Q: The target is an ESAT-6-like protein from Thermomonosporaceae: MVLIQAEFAAFREAERDFERALQRLETVLDNLEGDLEQSLAEWDGDARRAYAKARDRWDKSARDLHAELARLHRAIARAHLNFRSSSSTNVRMWSG

My starting binder is this nanobody: EVQLVESGGGVVQPGGSLRLSCAASGFTISDYDMYWYRQAAGIERELIASIESDGITDYVDSVKGRFTISRDNSENTMYLQMNSLRAEDTGLYYCASLVPRVKGGLPRIRLYWGQGTLVTVSS

Backbone model:
């Protein structure tokens, strides 16, 4: 009982940690975008073009990152959903 | 804008059935893994079911054989058919998906949640 509950808690903690990491990344990007928007009116054409290229590069990288984060989230979810409670199973298994 | 909206919750007797809906907008649900969570009062949300983009489904043991996750891609909607409901199934039910927002500004990667739909199983 106690070990099984600790293992379910570990899966929940991994899911929470995953979501917290995503929230931190989103906050960083929100702050960066806000800072850039405040200064864009002051940029010349070369600087604005350089920003557009960097944003395009980030768009490509973000798709790759999403694919890897989706794989990680799926792995955590599969581990959680396929984890079986052994306390009930142990009683039934030895009697059956 | 990515949005998930749950519906179909209500009050049912033990042994009863409900079908929950999760209507998605701003993305195509068949491209992403989709999840159902539930939250009983005073407890953290818990994952109960998933449907992966390739159609593979999984369930936590406490709902296997009673709940069925599915989707209708033409309606961009995920479903949770809940049968043989028990008092312990009472709670808020949320859908979720990890979806990139790539429109406007710098892209975000976010685990999106609906607002939840309440299921109460009581006599």
């Amino acid at each position: 009982m106690v070990l099984i509950q600790a293992e379910f808690a570990a899966f929940r903690e991994a899911e929470r940690d995953f979501e917290r990491a995503l929230q931190r990344l989103e906050t960083v990007l929100d702050n960066l975008e806000g800072d850039l928007e405040q200064s864009l009116a002051e940029w010349d054409g070369d600087a604005r073009r350089a920003y557009a290229k960097a944003r395009d590069r980030w768009d490509k990288s973000a798709r790759d990152l999403h694919a890897e984060l989706a794989r990680l989230h799926r792995a955590i979810a599969r581990a959680h959903l396929n984890f079986r409670s052994s306390s009930s199973t142990n009683v039934r298994m030895w009697s059956g | 804008e990515v949005q998930l909206v749950e519906s179909g919750g209500g009050v049912v007797q033990p042994g009863g059935s409900l079908r929950l809906s999760c209507a998605a907008s701003g993305f195509t649900i068949s491209d992403y893994d989709m999840y159902w969570y539930r939250q009983a009062a005073g407890i953290e949300r818990e994952l109960i079911a998933s449907i992966e983009s390739d159609g593979i489904t999984d369930y936590v043991d406490s709902v296997k054989g009673r709940f069925t996750i599915s989707r209708d891609n033409s309606e961009n909607t995920m479903y949770l058919q809940m049968n043989s409901l028990r008092a312990e199934d009472t709670g808020l039910y949320y859908c979720a998906s990890l979806v990139p927002r790539v429109k406007g500004g710098l892209p975000r990667i976010r685990l999106y949640w609906g607002q939840g739909t309440l299921v109460t199983v009581s006599s």

Where does it sit?

A: Across a mostly helical surface. CDR3 covers the target's acidic E26, D30 and E33 and the packing surfaces around F18, W58 and H66. CDR1, CDR2 and part of the framework meet the stretch from target H73 to R84. Numbering is sequential along each chain, with no antibody scheme. All structures and binding outcomes here are computed rather than measured.

Q: Would ordering R110Y give me a better binder?

A: No, a far worse one is predicted. In the parent, meaning the best design so far, CDR3's R110 forms a salt bridge with target E26. The candidate cannot be placed reliably, so it is only an inference that a rigid, neutral ring suits this acidic spot poorly.

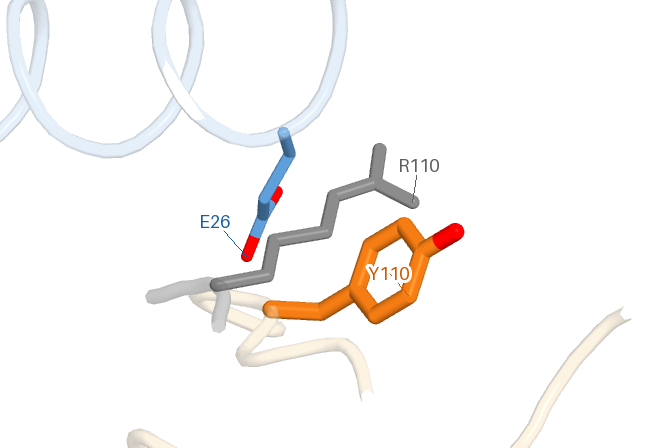
R110Y beside target E26, with the old side chain gray, the new one orange and the target blue. Each close-up shows one of several predicted models, with close polar atoms joined by dashes; the discussion ignores those that don't recur across predictions.

Q: Gain, loss or no change from Y35T+G104R?

A: A large predicted loss. CDR1's Y35 hydrogen-bonds to target H73 and rests against it and A77, while CDR3's G104 only grazes target E33. No dependable arrangement emerges afterward. Losing the ring or the glycine's flexibility could be responsible.

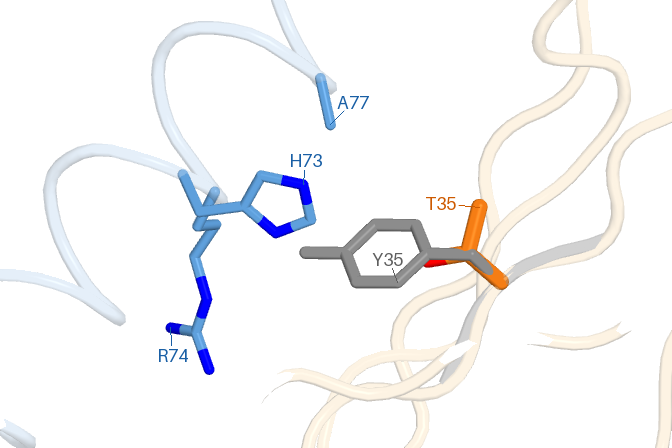
Y35T laid onto the parent's pose, near target H73, R74 and A77.

Q: Imagine the parent with only L106F+R110S changed. How would its affinity compare?

A: Predicted affinity is comparable, so the parent stays. In CDR3, F106 keeps leucine's packing partners and adds target L36, but loses a backbone hydrogen bond to E33. S110 hydrogen-bonds to target E26, and binder R101 takes over the salt bridge, which may cushion the change. Binder D61 loses its bridge to target R84.

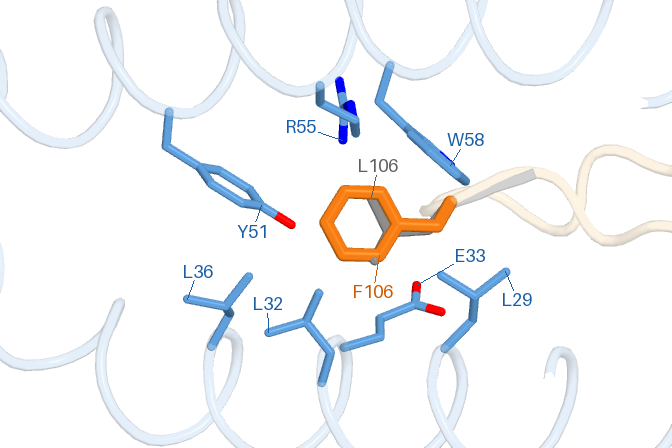
L106F among target L32, E33, L36, R55 and W58.

Q: Judge P107I: does binding drop?

A: No, it climbs in the prediction, and this candidate becomes the parent. The CDR3 proline lies against target W58, D59 and A62. Isoleucine keeps D59 and A62, reaches R63 and makes a backbone hydrogen bond to W58. Removing proline's ring frees the backbone, plausibly letting the loop settle against the helix. Binder R101 also gains a salt bridge to target E26.

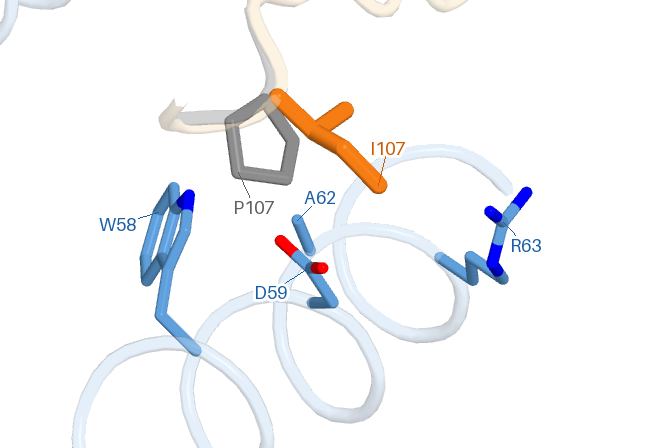
P107I against target W58, D59, A62 and R63.

Q: If we introduce L106Q, should we expect improvement?

A: No, expect a decline. Binder L106 contacts target R55 and W58, with a backbone hydrogen bond to E33. Glutamine keeps only R55, and neighboring binder I107 loses its bond to target W58. A polar amide is probably a poorer partner for that tryptophan than a hydrophobic side chain.

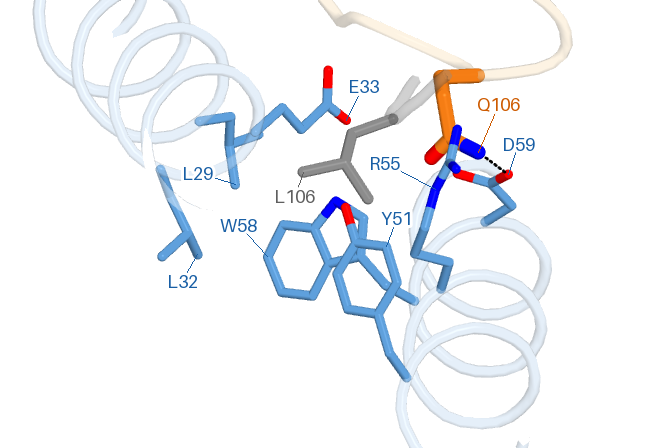
L106Q near target E33, R55 and W58.

Q: Would E52D+L98V give me a better binder than I have now?

A: No, a worse one is predicted. In CDR2, aspartate preserves glutamate's salt bridges to target R74 and R78. In CDR3, the shorter valine keeps target F18 and adds H73, but gives up packing with L22, H66, L69 and A70. That thinner coverage seems the likelier cause, though neither substitution is isolated.

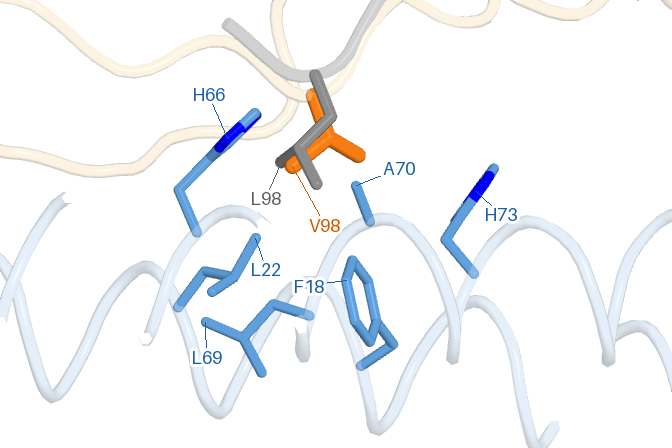
L98V among target F18, L22, H66, L69, A70 and H73.

Q: Gain, loss or no change from L111I?

A: No predicted change, so it is not kept. CDR3's L111 touches target E19, and isoleucine adds F18 and L22. The extra contacts bring no evident benefit.

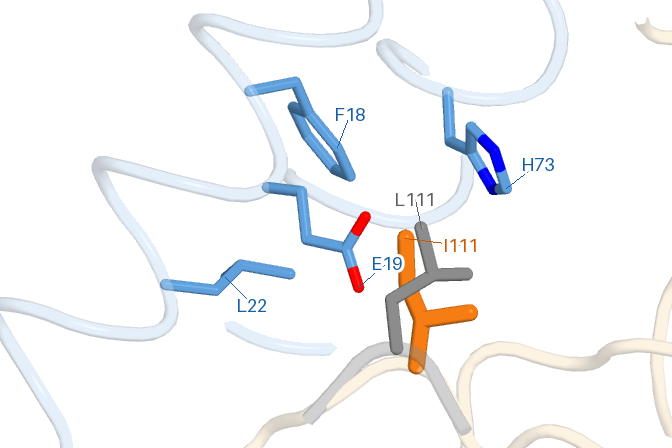
L111I beside target F18, E19 and L22.

Q: Picture the parent carrying P100I+I107H. How would affinity compare?

A: Predicted affinity is higher, and both CDR3 substitutions carry forward. Where proline touches only target H66, I100 also reaches A62 and R63, the residues that position 107 now leaves. H107 keeps the backbone bond to target W58 and adds a hydrogen bond to D59, a natural partner for a polar ring. The substitutions may complement each other, but neither can be credited alone. Meanwhile binder R108 replaces R110 in pairing with target E26.

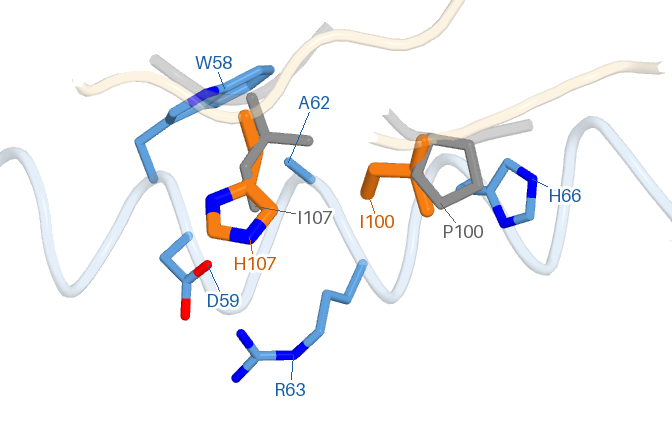
P100I+I107H along target W58, D59, A62, R63 and H66.

Q: Does binding drop with L98G?

A: Yes, it is predicted to drop sharply. Binder L98 nestles among target F18, L22, H66, L69 and A70, with a backbone hydrogen bond to H66. The glycine candidate has no trustworthy placement. Removing the side chain presumably leaves this largely nonpolar patch uncovered and loosens the base of CDR3.

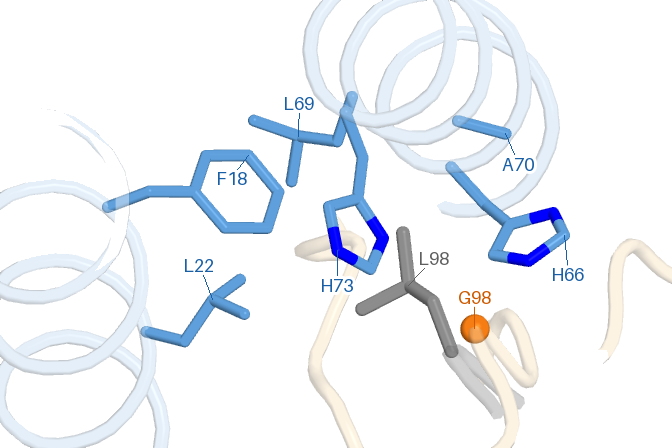
L98G laid onto the parent's pose, among target F18, L22, H66, L69 and A70.

Q: Should we expect Y35F+D58G to improve the binder?

A: Yes, improvement is expected, and this becomes the parent. F35 keeps the ring against target H73 and A77, dropping a hydroxyl that by now makes no hydrogen bond to the target. CDR2's D58 leans on target L81 and hydrogen-bonds to N82, whereas glycine merely brushes L81. The contacts do not explain the gain, though burying fewer polar groups might help.

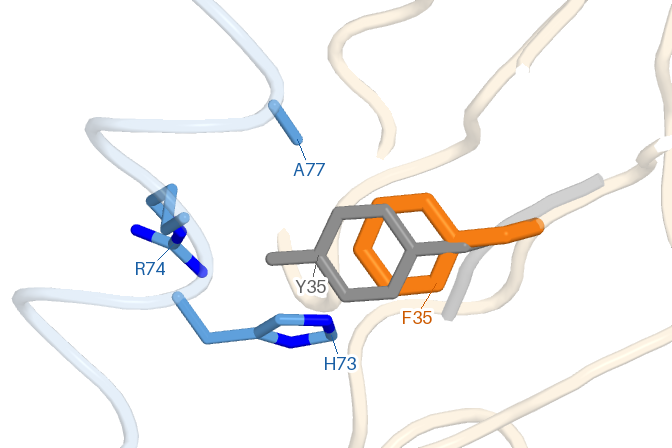
Y35F beside target H73, R74 and A77.

Q: Would ordering L98Q+R101Y get me a better binder?

A: No, the prediction is far worse. In this parent, binder L98 contacts target F18, A70 and H73. Glutamine sits against F18, L22, H66 and L69, putting an amide in mostly oily surroundings. In CDR3, Y101 trades arginine's salt bridge with target E26 for a hydrogen bond, and R108 loses its bond to the E26 backbone. Either substitution could be costly.

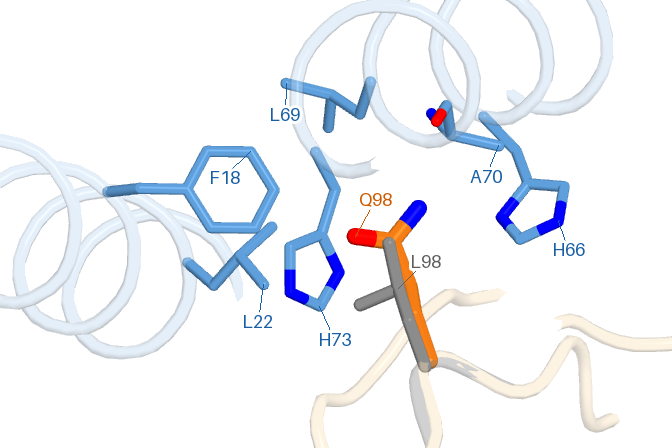
L98Q among target F18, L22, H66, L69, A70 and H73.

Q: Gain, loss or no change from E52P+L106F?

A: A predicted loss. Binder P52 still touches target R74 but cannot make glutamate's salt bridges to R74 and R78. F106 keeps target R55 and W58, exchanging D59 for L32, L36 and Y51. Since F106 also appears in an earlier neutral candidate, suspicion falls on the proline, without proof.

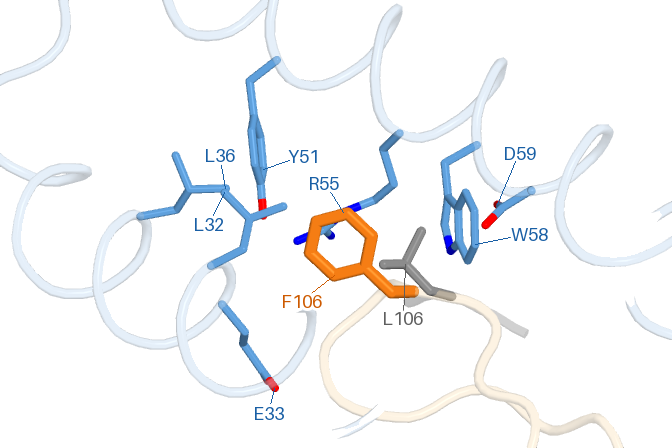
L106F among target L32, L36, Y51, R55, W58 and D59.

Q: Imagine a version differing only by R108A. How would its affinity compare?

A: Predicted affinity is lower. CDR3's R108 forms salt bridges with target E26, D30 and E33, hydrogen-bonds to the E26 backbone and lies along L29. Alanine retains just a faint touch on L29, and binder R101 also loses its bridge to E26. This acidic stretch appears to want a long, positive side chain.

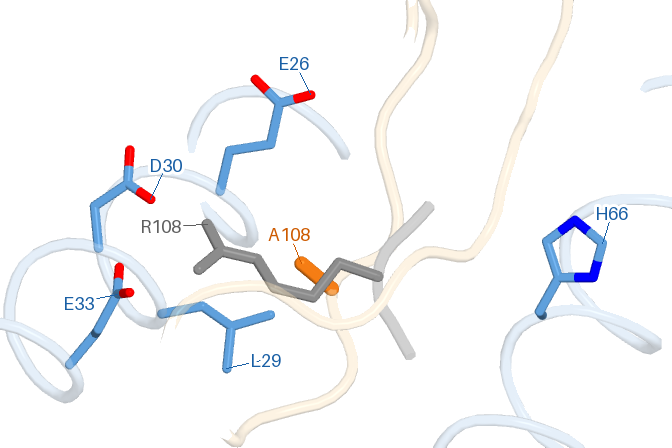
R108A facing target E26, L29, D30 and E33.

Q: Judge G58L+L111I: does binding drop?

A: No, predicted binding holds steady, and the parent stays. Binder L58 rests on target R78 and L81, where glycine offers almost nothing, and I111 again adds target F18 and L22 to its E19 contact. More packing at these positions seems to matter little.

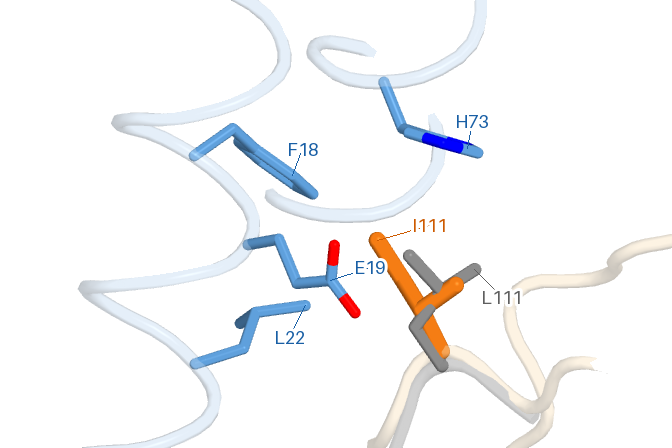
L111I near target F18, E19, L22 and H73.

Q: If we introduce E52Y+I109L, should the binder improve?

A: No, expect a decline. Binder Y52 lies against target R74 and R78 but has no charge to pair with them. In CDR3, L109 meets target H66 and L69 just as isoleucine does. As with E52P, the missing salt bridges are the likelier explanation, although the altered shape at 109 may contribute.

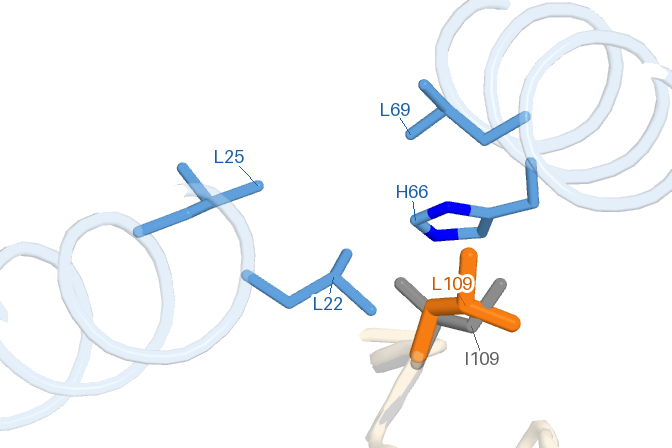
I109L beside target L22, L25, H66 and L69.

Q: Would K103R+L111I give me a better binder?

A: No, an equivalent one is predicted, so neither substitution is kept. CDR3's K103 pairs with target D30, and arginine adds a bridge to E26, while binder R108 loses its bond to the E26 backbone. I111 once more extends to target F18 and L22. The acidic patch may already be well served.

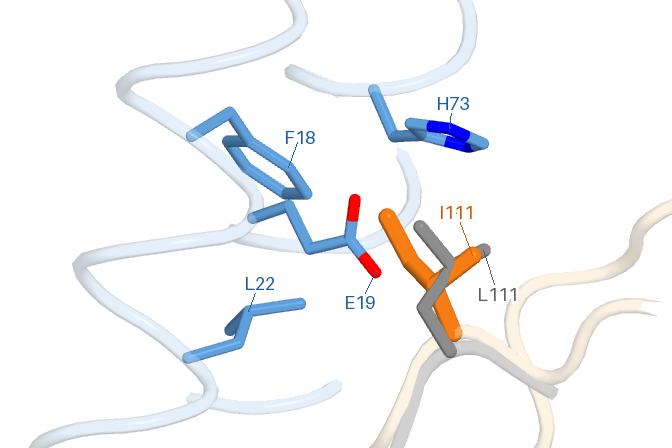
L111I with target F18, E19, L22 and H73.

Q: Which design comes out best overall?

A: The one carrying Y35F+D58G+P100I+P107H relative to the start. It is predicted to bind far better than the starting nanobody, with a confidently modelled interface. Its sequence is: EVQLVESGGGVVQPGGSLRLSCAASGFTISDYDMFWYRQAAGIERELIASIESDGITGYVDSVKGRFTISRDNSENTMYLQMNSLRAEDTGLYYCASLVIRVKGGLHRIRLYWGQGTLVTVSS

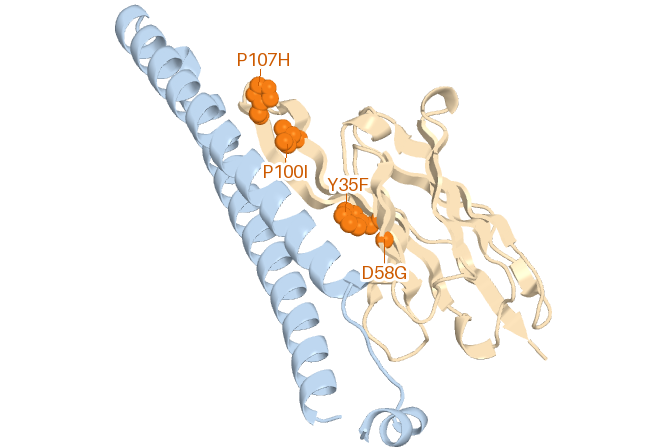
The whole final complex, with the target pale blue, the binder pale orange and side chains differing from the start as orange spheres.

Q: What does this target want from a binder?

A: The predictions favor nonpolar packing flanked by matched charges. In the binder, that means leucine at 98 against the target's F18 patch, and a hydrophobic residue at 106 against target W58. They favor arginine at 108, supported by R101 and K103, facing the acidic stretch of target E26, D30 and E33, and an acid at 52 facing target R74 and R78.

They also favor replacing the CDR3 prolines, with I100 over target H66 together with H107 bonding to D59, and keeping a ring at 35 against target H73 and A77, best seen as F35 paired with G58.

They argue against a small or polar residue at 98, glutamine at 106, alanine at 108, tyrosine at 110 and, less certainly, removing the charge at 52. Extra contacts from binder positions 58, 103 and 111 bring no predicted advantage.